Target, a Toprim domain-containing protein from Aneurinibacillus: MIVNKVIIVEGKTDKKRLEKIIAEPVEIICTHGTLSSKKLEDIYHQAGDADIYIFVDEDSSGRKLRSQLRNEFPNAYHLYTRRSYTEIARTPYEYLAKILWDAHIEINKTVIL

Starting nanobody, numbered sequentially along its chain: QVQLQESGGGLVQAGGSLRLSCAASGRLFKSWIVAWFRQTPGKEREFVAAIFWNDGLTLYADSVKGRLTISRGNAKNTVSLQMNVLKPDDTAVYYCAARKLNYQGTPGYWGQGTQVTVSS

Computed backbone of the complex, before any changes:
Amino acid sequence: MIVNKVIIVEGKTDKKRLEKIIAEPVEIICTHGTLSSKKLEDIYHQAGDADIYIFVDEDSSGRKLRSQLRNEFPNAYHLYTRRSYTEIARTPYEYLAKILWDAHIEINKTVIL
Amino acid sequence: QVQLQESGGGLVQAGGSLRLSCAASGRLFKSWIVAWFRQTPGKEREFVAAIFWNDGLTLYADSVKGRLTISRGNAKNTVSLQMNVLKPDDTAVYYCAARKLNYQGTPGYWGQGTQVTVSS
């Protein structure tokens, strides 16, 4: 299957939570911390011509990572969890679904109820 | 414990409108989601719309977007589904459901359902 959308997240927990919600082909790439030149090259290779979505936590490390990714992928779309939850890992599945839905990413509606 | 009761169903001609209501006996906490589902005979129950109780954010199925509107009702502990420009395909039993925000398989509370029939 050709993948037209890529989501960049911080870690495996974030990836696993989004995988339970998304109902279309999407590649989810974990940064696992710092962005080296090699990691960025890997992301470019994995993404190809796909639309890139940056979905990282709303804490200080996530904001720093988002700034670095914005500089590298200036045409990327940006997804934000609510500040009250701060982290994707602590955000209810239903709110994650709403965020993805608003960004025109197909979701599995069974996560609602 | 929460018990849910739907009302407002009935027979309406295509192009018409109906307003469904879901009343909760008990209180809805700020971390609850309330949703409408519908089911036609021989088909799986399908999601229609949801509202996050605390902040009023909504979510809609593509098939109903722009025609159906979920909102908190005027009465205490109620949720409404305003249904406009109804089509025969909207004929179904409509169920209200509610749950604390949590994906981890926690069962929700469901109403008994209310029939909506749209004649051509």

All structures and binding outcomes here are computed, not measured.

## Design 1

Problem: Assume I33T, L57I and L101Y are introduced into the nanobody. Is binding predicted to drop?

Solution: Yes, sharply. Originally, binder Ile33 packs against target Glu94 and Ile112, Leu57 against target Tyr95, and Leu101 against target Pro92, Glu94 and Tyr95. The variant cannot be placed reliably, so the cause is unclear. The starting design remains the current lead.

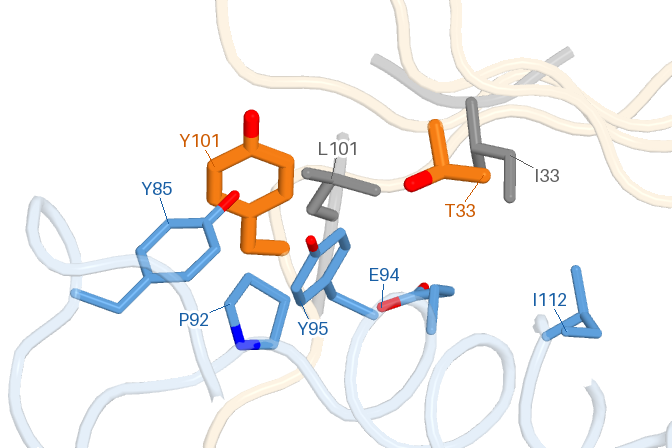
L101Y and I33T near target Pro92, Glu94, Tyr95 and Ile112, with old side chains gray, new ones orange and target residues blue. Here and below, any dashes link polar atoms that lie close in one sampled model; the description keeps to bonds found in a majority of the models.

## Design 2

Problem: Indicate whether combining N102S, Y103L and G105M raises, lowers or preserves predicted binding.

Solution: It raises it, making this the current lead. Binder residue 103 leaves target Tyr93 for Arg90 and Thr91, adding a backbone hydrogen bond with target Arg17. Binder Met105 covers target Lys20, Tyr93 and Val111, where glycine made no lasting contact. The wider coverage may outweigh losses such as binder Asn102's backbone bond to target Glu94.

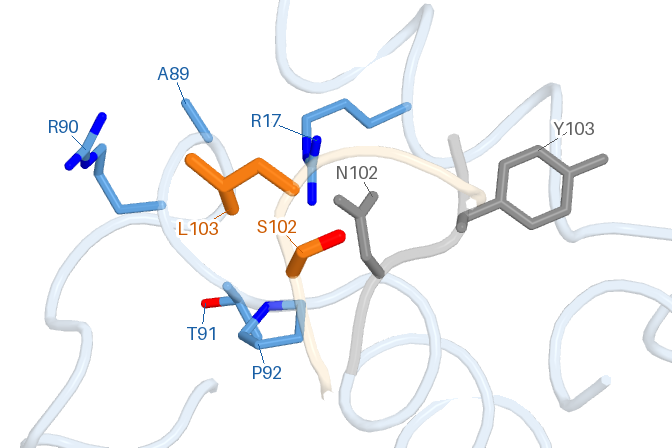
Y103L and N102S near target Arg17, Arg90 and Thr91, with the old binder overlaid on the new pose.

## Design 3

Problem: Suppose L57Y and M105I are swapped in. Is that an upgrade for binding?

Solution: No, a predicted downgrade. Binder Tyr57 meets target Tyr95 and Lys98 more closely than leucine, but neighbouring Thr58 loses its backbone bond to that lysine. Binder Ile105 retains only target Tyr93, perhaps lacking methionine's reach.

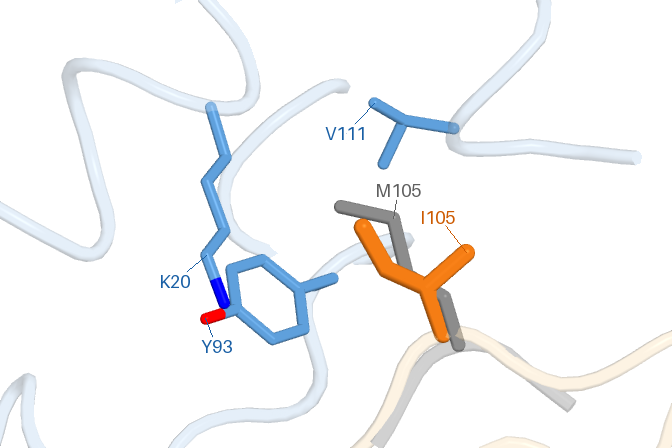
M105I near target Lys20, Tyr93 and Val111.

## Design 4

Problem: Is the L57V, T58R, A98P variant a gain or a loss for binding?

Solution: A large predicted loss. In the current lead, binder Thr58 bonds to target Lys98, while binder Leu57 and Ala98 only graze the surface. No dependable complex emerges to explain the result.

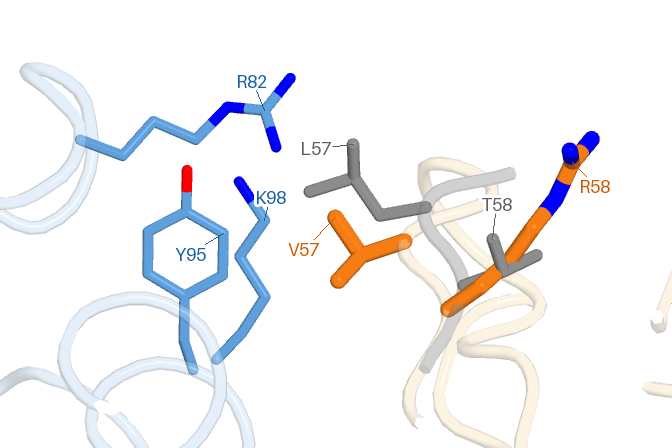
L57V and T58R near target Arg82, Tyr95 and Lys98.

## Design 5

Problem: Do F52D, D55P and R99Y give better affinity than the current lead has?

Solution: No, far poorer predicted affinity. The swaps remove binder Phe52's ring from target Glu94, Tyr95 and Lys98, along with the charges pairing binder Asp55 with target Arg82 and binder Arg99 with target Glu94. Any could matter, since the variant's placement is uncertain.

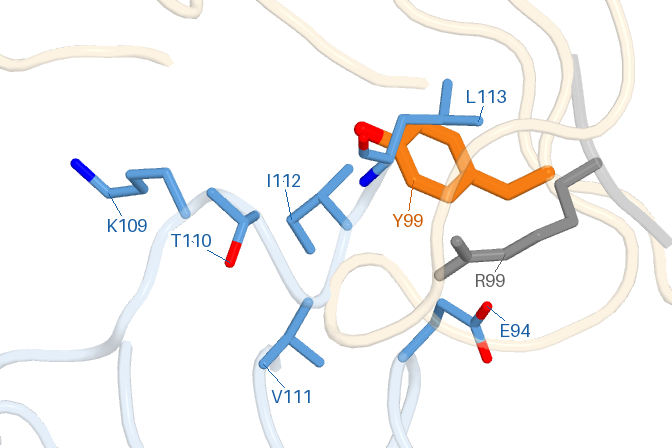
R99Y overlaid on the earlier pose, near target Glu94, Val111, Ile112 and Leu113.

## Design 6

Problem: Assume R99K and K100E are introduced. Is binding predicted to drop?

Solution: No, it is predicted to rise, and both swaps carry forward. Binder Lys99 keeps the salt bridge to target Glu94, which binder Glu100 only brushes. Binder Ser102 gains backbone bonds with target Tyr93 and Glu94, suggesting a better-seated CDR3 loop.

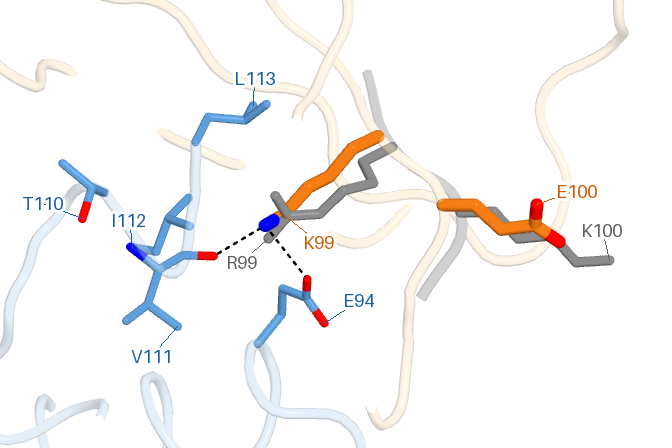
R99K and K100E near target Glu94, Val111 and Leu113.

## Design 7

Problem: Indicate whether combining A35F, A98F and E100K raises, lowers or preserves predicted binding.

Solution: It lowers it greatly. Binder Phe35 reaches target Ile112, but binder Phe98 finds no steady partner and Lys100 stays peripheral. Target Tyr95 loses its hydrogen bond with binder Asp55 and its packing with binder Leu101. Rings replacing alanines may distort the binding surface.

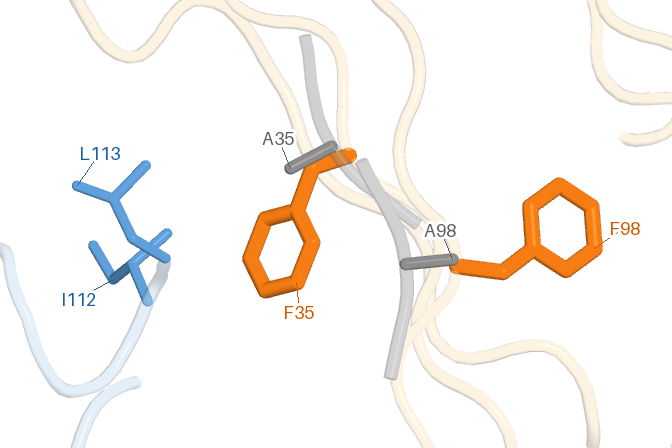
A35F and A98F near target Ile112 and Leu113.

## Design 8

Problem: Suppose F52L, T58V and A98P are swapped in. Is that an upgrade for binding?

Solution: No, a large predicted downgrade. Binder Leu52 keeps target Tyr95 but gives up Glu94 and Lys98, and binder Val58 loses the backbone bond to that lysine. Leucine may be too small here, though proline could also strain CDR3.

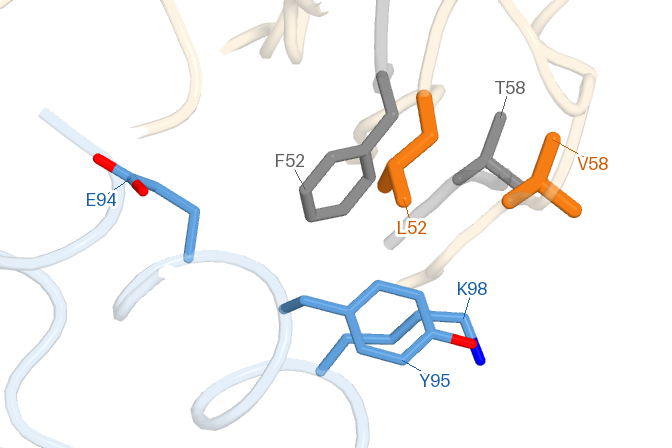
F52L and T58V near target Glu94, Tyr95 and Lys98.

## Design 9

Problem: Is the L101Y, S102V variant a gain or a loss for binding?

Solution: A predicted loss. Binder Tyr101 misses target Tyr95, which leucine reaches, and binder Val102 lacks serine's backbone bonds with target Tyr93 and Glu94. The bulkier pair may fit this stretch less closely.

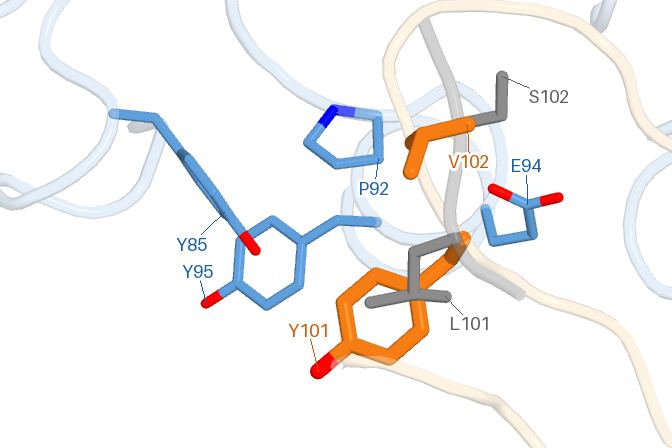
L101Y and S102V near target Pro92, Glu94 and Tyr95.

## Design 10

Problem: Do F52H, A98V and Q104A give better affinity than the current lead has?

Solution: No, much poorer predicted affinity. Binder His52 holds target Glu94 and Tyr95 but loses Lys98, while the other swapped positions remain marginal. A smaller, polar ring may suit lysine's hydrocarbon stem less well, though this hardly explains so large a drop.

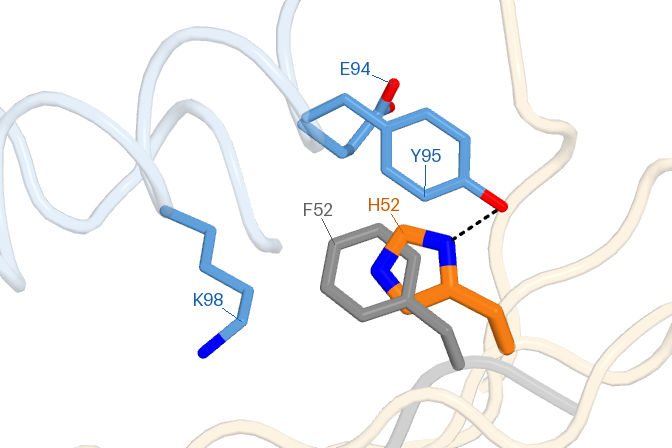
F52H near target Glu94, Tyr95 and Lys98.

## Design 11

Problem: Assume D55S, A97G and L101Y are introduced. Is binding predicted to drop?

Solution: Yes, it is. Uncharged binder Ser55 loses the salt bridge to target Arg82 and the hydrogen bond to target Tyr95. Binder Gly97 lacks the methyl group resting on target Leu113, and binder Tyr101 trades target Pro92 and Tyr95 for Tyr93. Each may contribute.

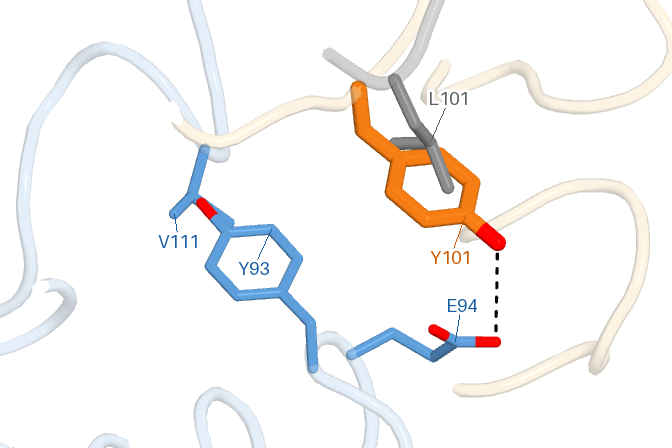
L101Y near target Tyr93, Glu94 and Val111, with the old binder overlaid on the new pose.

## Design 12

Problem: Indicate whether combining L28F, L101V and G108V raises, lowers or preserves predicted binding.

Solution: It raises it, and this becomes the current lead. Binder Val101 keeps leucine's contacts with target Pro92, Glu94 and Tyr95. Binder Phe28 makes no steady contact, and Val108 only skims the surface. Packing rearranges around target residues 110 to 113, but the contacts do not clearly explain the gain.

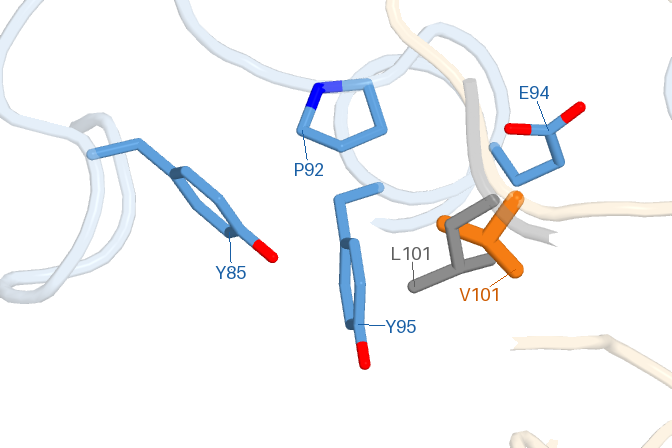
L101V near target Pro92, Glu94 and Tyr95.

## Design 13

Problem: Suppose D55Q, V101F and M105F are swapped in. Is that an upgrade for binding?

Solution: No, a steep predicted downgrade. Binder Gln55 lacks the charge that pairs with target Arg82, and the new rings may crowd target residues 92 to 95. Without a trustworthy pose, both explanations are tentative.

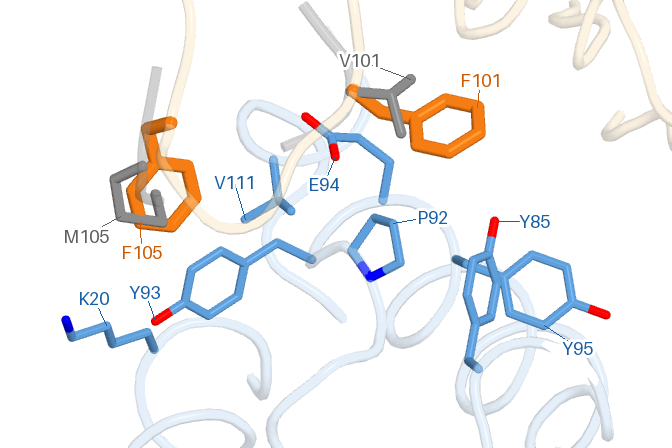
M105F and V101F near target Lys20, Pro92, Tyr93 and Tyr95.

## Design 14

Problem: Is the L57S, M105F variant a gain or a loss for binding?

Solution: A heavy predicted loss. Binder Ser57 gives up leucine's packing against target Tyr95. Binder Phe105 keeps target Tyr93 but exchanges Ile112 for Lys20 and Val111, while binder Lys99 stops packing against target Glu94 and Ile112. Lost hydrophobic cover or a disturbed CDR3 could be responsible.

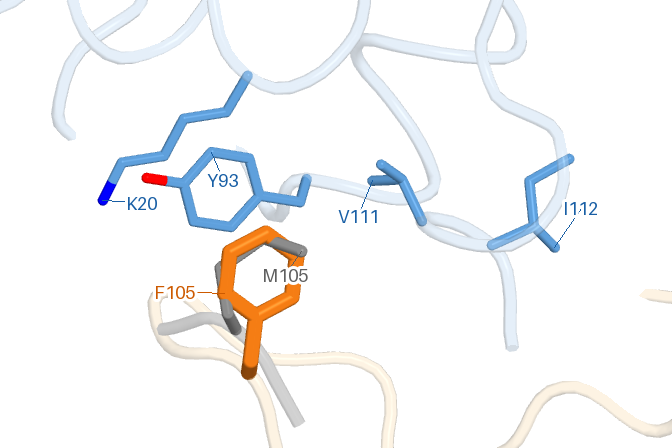
M105F near target Lys20, Tyr93, Val111 and Ile112.

## Design 15

Problem: Do K99H and V108W give better affinity than the current lead has?

Solution: No, far poorer predicted affinity. Binder His99, probably neutral, hydrogen-bonds to target Glu94 in place of lysine's salt bridge. Binder Trp108 adds contacts with target Ile112 and Leu113, which apparently cannot compensate.

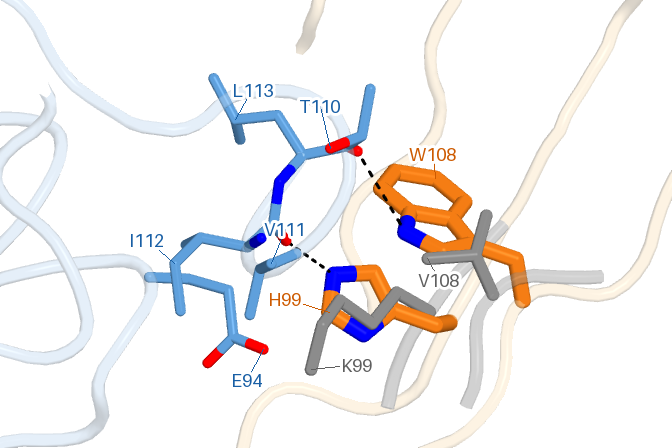
K99H and V108W near target Glu94, Ile112 and Leu113.

## Design 16

Problem: Assume D55S, T58W and L103E are introduced. Is binding predicted to drop?

Solution: Yes, steeply. The pose shifts, and binder Ser55 loses target Arg82 and Tyr95. Binder Glu103 leaves target Arg17 and residues 90 to 92, instead meeting target Tyr93 and forming a salt bridge with target Lys20. Binder Trp58 adds packing against target Lys98, but the lost anchors seem to matter more.

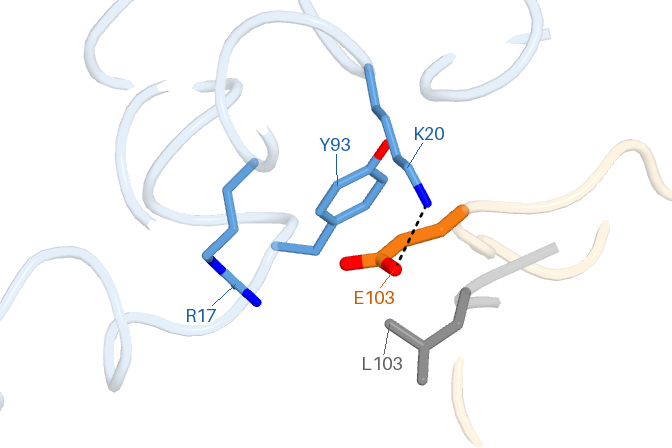
L103E near target Arg17, Lys20 and Tyr93, with the old binder overlaid on the new pose.

## What the predictions favor

Design 12 is the best overall, with far better predicted binding than the start. It carries L28F, R99K, K100E, L101V, N102S, Y103L, G105M and G108V.

Final sequence: QVQLQESGGGLVQAGGSLRLSCAASGRFFKSWIVAWFRQTPGKEREFVAAIFWNDGLTLYADSVKGRLTISRGNAKNTVSLQMNVLKPDDTAVYYCAAKEVSLQMTPVYWGQGTQVTVSS

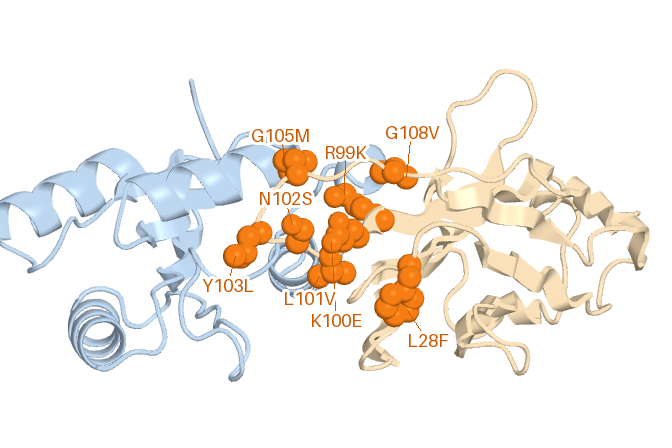
The final complex, with the target pale blue, the binder pale orange and changed side chains as orange spheres.

Because the swaps come in groups, preferences at single positions are inferences. The modelled interface centres on target residues 90 to 98, while binder framework residues Phe37 and Phe47 cover the target's C-terminal end.

In the binder's CDR2, the predictions favor Phe52 against target Glu94, Tyr95 and Lys98, negatively charged Asp55 opposite target Arg82, and keeping binder Leu57, Thr58 and Leu59. In CDR3, they favor a positive charge at 99 for target Glu94, a compact aliphatic residue at 101, and a small Ser102 that allows backbone bonding. Binder Leu103 suits the target loop at 90 to 92, and flexible binder Met105 suits target Tyr93.

They disfavor designs that remove either salt bridge, shrink binder Phe52, put rings at binder positions 101 or 105, or replace binder Ala98 with something larger.